Mutating a nanobody against a bacterial RelE/ParE family toxin

The target is a type II toxin-antitoxin system RelE/ParE family toxin: MSFKVRFSKPFKRSLRHLVQKYRQVQSDLESAIEVLLFYPDLGKVIPNTSGVRKLRVASSNMAKGKRGGFRLLYLVDKEKCCIALLFVYAKSEKKDISRKELESIIEEALRE

The starting nanobody, numbered sequentially along its chain: QVQLVETGGGLVQPGGSLRLSCAASGFTVGLPFMGWARQVPGKGLEWVSYIRYDGDKYYQDSVKGRFTISRDNAKSTVYLQMNSLKPEDTAVYYCATAYDDPDEDEIGLSWGQGTQVTVSS

All structures and binding changes here come from a structure prediction model's assessment of each variant, and none is measured.

The first mutant is F33L, in CDR1, where the phenylalanine rests against the target's V35. It is predicted to bind more tightly than the starting design and becomes the reference. The leucine turns to the target's Y39, while the nanobody's L109 picks up the target's V35 and L55. A smaller side chain may let these hydrophobic surfaces settle together more easily.

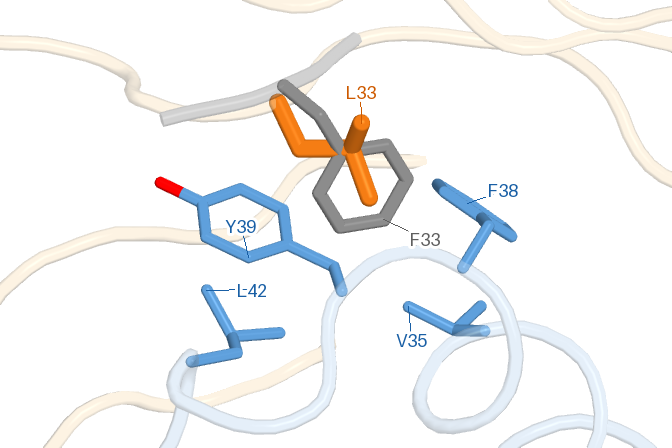
F33L near the target's V35, F38, Y39 and L42, with the old side chain gray, the new one orange and target residues blue. Only one of the repeated predictions is pictured each time, with dashes for its possible hydrogen bonds; only those that persist from model to model count as bonds in the text.

I107L alters a CDR3 isoleucine that lies against the target's L42, K44 and L55 and hydrogen bonds, backbone to backbone, with its R56. The mutant underperforms in silico, so I107 stays. Leucine keeps only L42, and the backbone bond disappears. Since the two residues are isomers, shape is the likely issue: branching at the beta carbon suits an extended backbone.

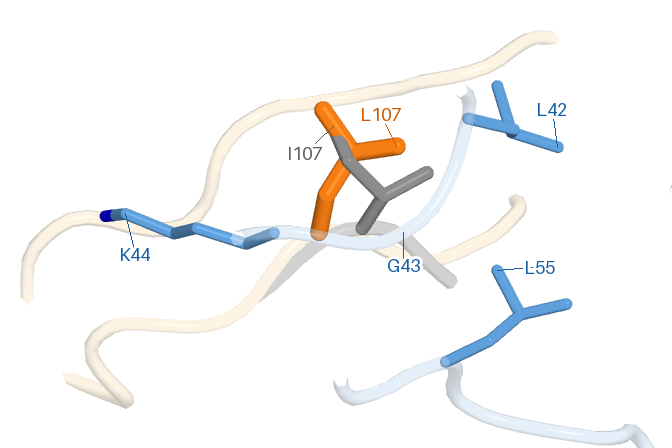
I107L with the target's L42, G43, K44 and L55.

Next door, G108V replaces a glycine that only grazes the target's R56. This is predicted to be strongly advantageous, and it joins F33L in the reference. Valine lies against R56, and the nanobody's E104 gains a salt bridge to the target's R71, although E106 loses one to the target's K54. The valine probably both covers the arginine's aliphatic stem and stiffens a flexible stretch of CDR3.

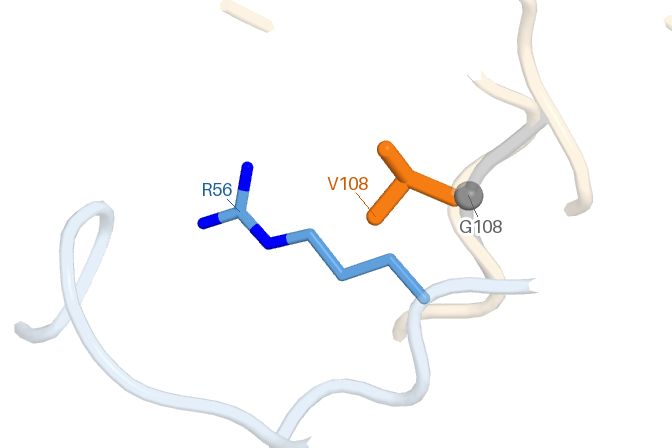
G108V beside the target's R56.

In CDR2, R52K changes an arginine that lies across the target's F38 and Y39. The mutation is predicted to be neutral and is not adopted. Lysine reaches both rings, suggesting that either long, positively charged side chain can serve here.

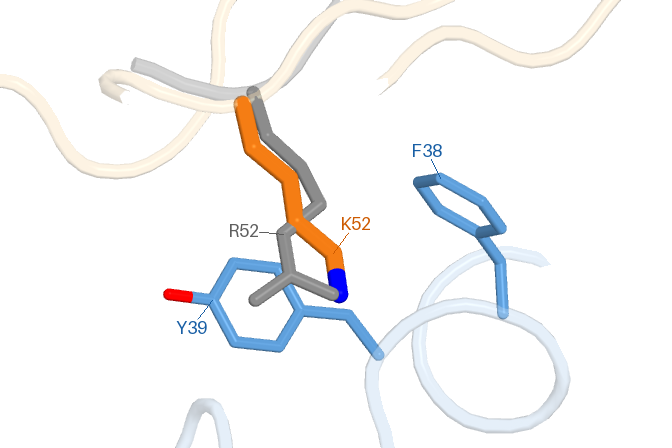
R52K with the target's F38 and Y39.

Y50F takes the hydroxyl off a CDR2 tyrosine in contact with the target's V35 and F38. It is predicted to be tolerated, with no real gain, and the reference keeps tyrosine. Phenylalanine makes the same contacts, so the ring seems to do the work.

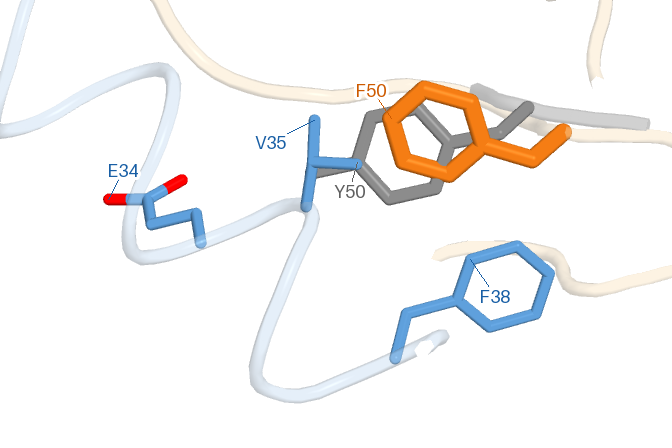
Y50F with the target's E34, V35 and F38.

I107P returns to the isoleucine that sits on the target's L42, K44 and L55 and pairs with the R56 backbone. By the model, this mutant is far less likely to bind, and it is dropped. Proline touches G43, K44 and L55 and retains a backbone bond to R56, but misses L42. The nanobody's D100 and E104 also lose their salt bridges. The ring, rigid and lacking an amide hydrogen, probably distorts the surrounding loop.

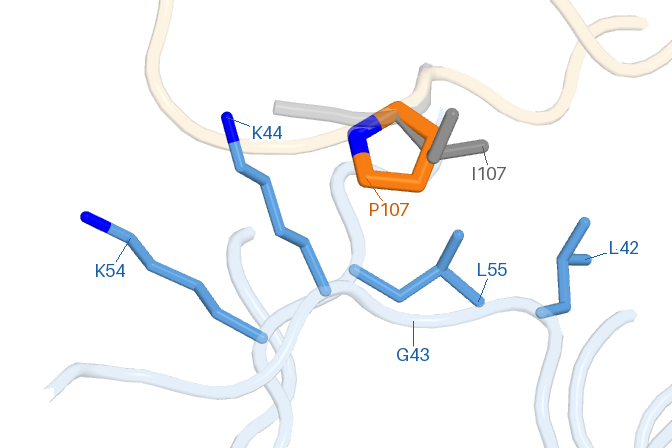
I107P with the target's L42, G43, K44, K54 and L55.

E106P replaces the CDR3 glutamate that leans on the target's R56 and forms salt bridges with R56 and R71. The change is predicted to be severely damaging and is discarded. The model cannot place this nanobody with confidence, so there are no new contacts to interpret. Losing the charge and constraining the backbone could both contribute.

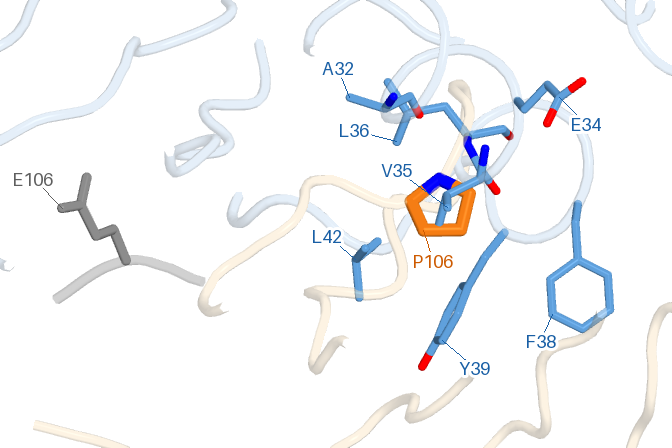
E106P laid onto the earlier design's pose, with the target's A32, E34, V35, L36, F38, Y39 and L42.

V108Q puts a polar side chain where the valine meets the target's R56. Binding is predicted to be weaker, so valine remains. Glutamine still lies against R56 and even adds a hydrogen bond to it. An exposed bond must compete with water, however, and may not make up for the loss of a compact residue that steadies the backbone.

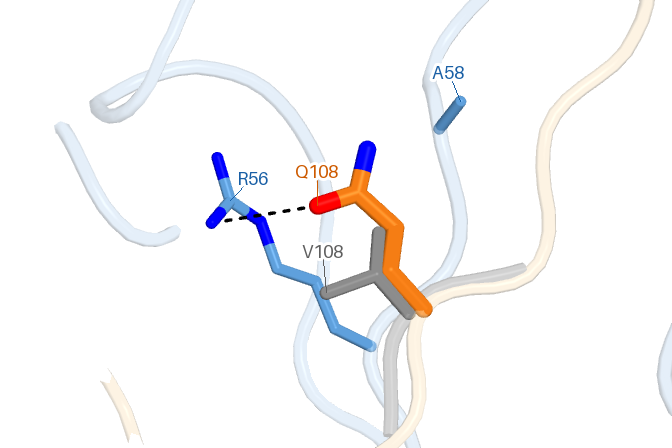
V108Q with the target's R56 and A58.

R52E reverses the charge on the side chain spanning the target's F38 and Y39. It is predicted to be deleterious and is set aside. Glutamate leaves F38 and only brushes Y39, and the nanobody's P32 also comes away from Y39. A carboxylate is presumably a poor partner for electron-rich aromatic faces, which can attract a cation.

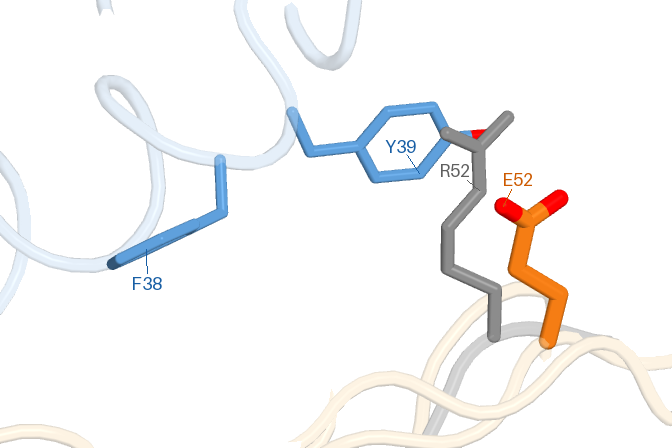
R52E with the target's F38 and Y39.

D101S removes a CDR3 aspartate that forms a salt bridge with the target's R56. The predicted effect is neutral, and the reference is unchanged. Serine makes no lasting contact with the target. This bridge therefore looks dispensable, perhaps because the nanobody's E106 already pairs with the same arginine.

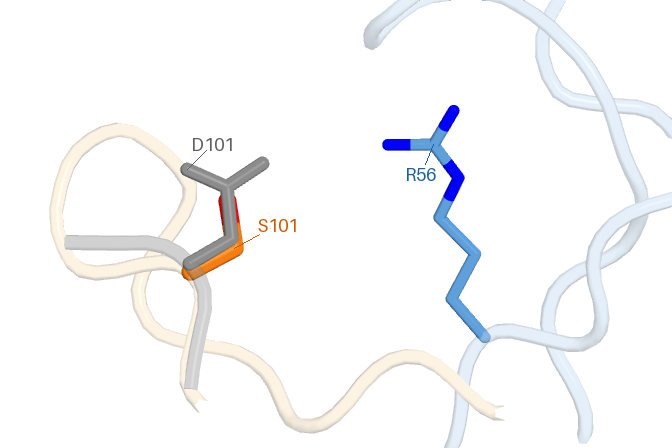
D101S near the target's R56.

R52Y offers the target's F38 and Y39 an aromatic neighbour in place of arginine. The mutant is predicted to bind much more weakly and is not kept. Tyrosine touches Y39 and hydrogen bonds to the F38 backbone, but no longer packs against F38. In CDR1, P32 loses the target's Y39 and L33 loses its V35, so the stiff ring may be displacing the neighbouring loop.

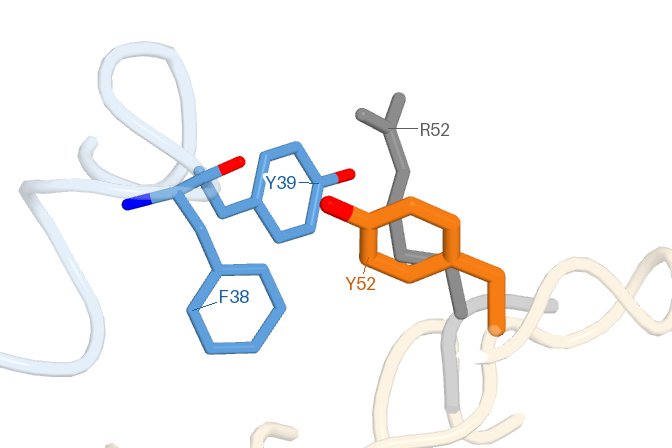
R52Y with the target's F38 and Y39.

Y50E swaps the ring that covers the target's V35 and F38 for an acid. This underperforms in silico, and tyrosine stays. The nanobody shifts on the target, leaving the glutamate with just a glancing contact to Y39. A short, charged side chain is probably a poor cover for this hydrophobic patch.

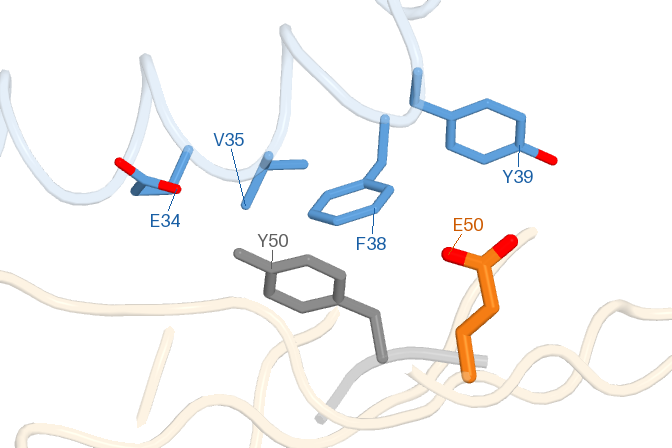
Y50E with the target's E34, V35, F38 and Y39.

A double mutant, R52I with V108I, changes the arginine on the target's F38 and Y39 and the valine on its R56. The pair is predicted to be damaging, and neither mutation is retained. Both isoleucines keep their predecessors' partners, though the nanobody's P32 loses the target's Y39. Removing the charge at 52 could matter, but the two effects cannot be separated.

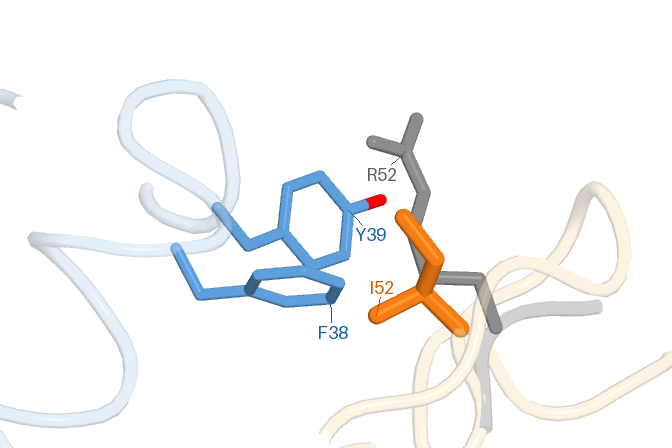
R52I with the target's F38 and Y39.

P32A replaces a CDR1 proline that touches the target's Y39. The model finds this mutant less likely to bind, so proline is kept. Alanine has no steady partner, the pose moves, and the nanobody's L33 and R52 lose the target's V35 and F38, respectively. Proline probably supplies both a surface for the tyrosine ring and a constraint on the loop.

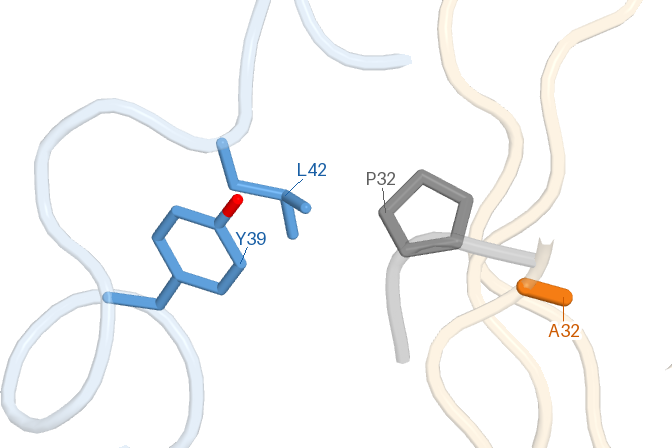
P32A with the target's Y39 and L42.

I107Q and V108I together change the CDR3 residues that contact the target's L42, K44, L55 and R56. The combination is predicted to bind more weakly and is left behind. Glutamine holds L42, K44 and the backbone bond to R56 but gives up L55, while I108 stays on R56. A polar group may fit poorly between the target's leucines, although V108I could share the cost.

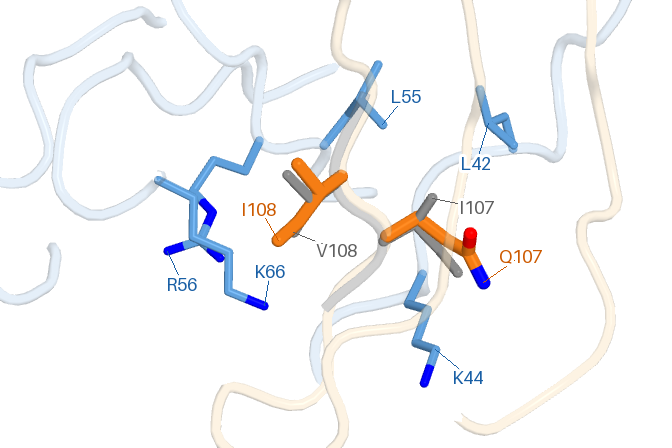
I107Q and V108I with the target's L42, K44, L55, R56 and K66.

L33I is paired with E104V. In the reference, the leucine contacts the target's V35 and F38, and the glutamate forms a salt bridge with its R71. The result is predicted to be strongly deleterious, and both original residues stay. I33 trades its partners for the target's Y39, and V104 merely skims R56. Altered hydrophobic packing and a missing salt bridge are both plausible causes.

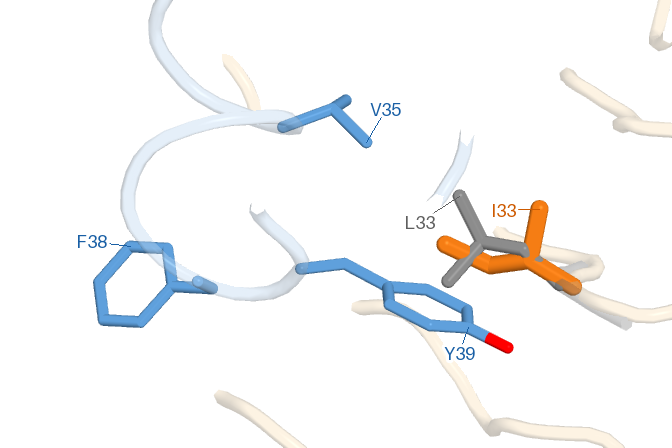
L33I with the target's V35, F38 and Y39.

R52L places a branched hydrocarbon where arginine meets the target's F38 and Y39. It underperforms the reference in silico and is not taken forward. Leucine retains only Y39, and the nanobody's P32 and L33 lose their contacts with the target's Y39 and V35. Hydrophobicity alone appears insufficient at a position that seems to need reach and positive charge.

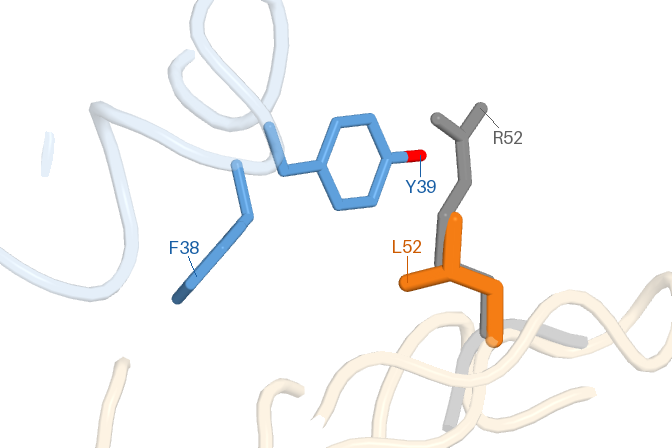
R52L with the target's F38 and Y39.

R52K now comes with Y58R, also in CDR2. The original arginine touches the target's F38 and Y39, and the tyrosine touches F38. This mutant is predicted to be beneficial and becomes the reference. K52 keeps both rings and adds a hydrogen bond to the F38 backbone, the nanobody's R58 lies against F38, and its framework W47 hydrogen bonds to the target's E34 while releasing S31. Since R52K alone was neutral, the gain probably depends on Y58R, by itself or together with the lysine. A cation beside the F38 ring is one possible explanation.

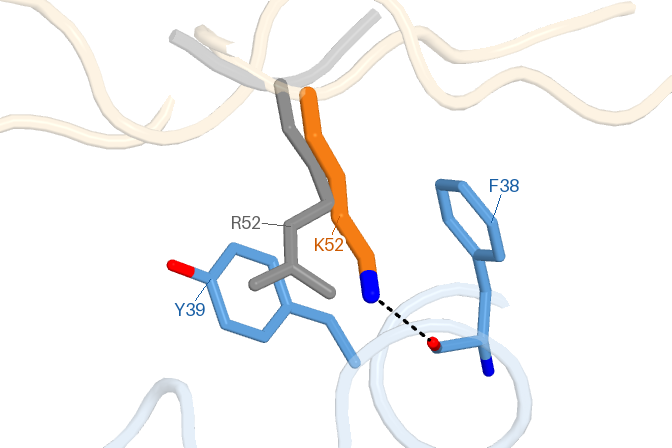
R52K with the target's F38 and Y39.

Y50R introduces arginine where the tyrosine covers the target's V35 and F38. It is predicted to bind far more weakly, so the reference stands. Arginine touches both residues, and the nanobody's D56 loses the target's F38, which hardly explains so large a drop. Burying a charge on a hydrophobic patch may be costly, particularly with K52 and R58 nearby on the nanobody.

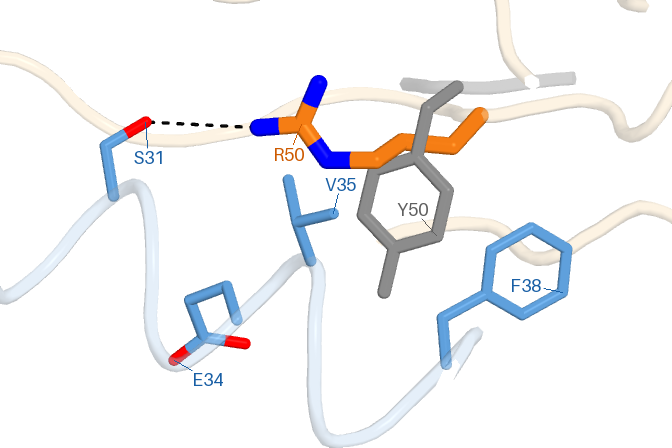
Y50R with the target's S31, E34, V35 and F38.

The best design carries F33L, R52K, Y58R and G108V. It has a confidently modelled interface and is predicted to bind far more tightly than the starting nanobody.

Its sequence is: QVQLVETGGGLVQPGGSLRLSCAASGFTVGLPLMGWARQVPGKGLEWVSYIKYDGDKRYQDSVKGRFTISRDNAKSTVYLQMNSLKPEDTAVYYCATAYDDPDEDEIVLSWGQGTQVTVSS

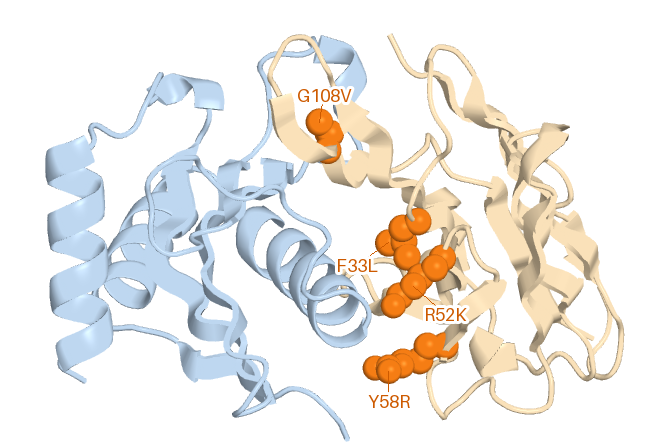
The whole final complex, with the target pale blue, the nanobody pale orange and the side chains that differ from the start as orange spheres.

The predictions favor a binder that covers two neighbouring surfaces of this toxin. On the hydrophobic patch formed by the target's V35, F38 and Y39, they favor proline at nanobody position 32, leucine over phenylalanine at 33, and an aromatic ring at 50, where either charge is unfavorable. Position 52 does best with a long cation, lysine or arginine, rather than glutamate, leucine or tyrosine. Arginine at 58 is favored alongside K52.

Along the target's strand around L55 and R56, the predictions favor a CDR3 that pairs backbone to backbone and presents beta-branched hydrophobic side chains: isoleucine at 107 against the target's L42, K44 and L55, and valine at 108 against its R56. Acidic nanobody residues meet the surrounding positive charge, with E106 on the target's R56 and R71, E104 on R71, and D100 and D105 on K44. Their individual charges are not cleanly tested, apart from the nearby D101, which appears expendable. The changes to avoid in this loop are proline at 106 or 107, leucine at 107, and glycine or glutamine at 108, where a snug fit seems to count for more than an added side-chain hydrogen bond.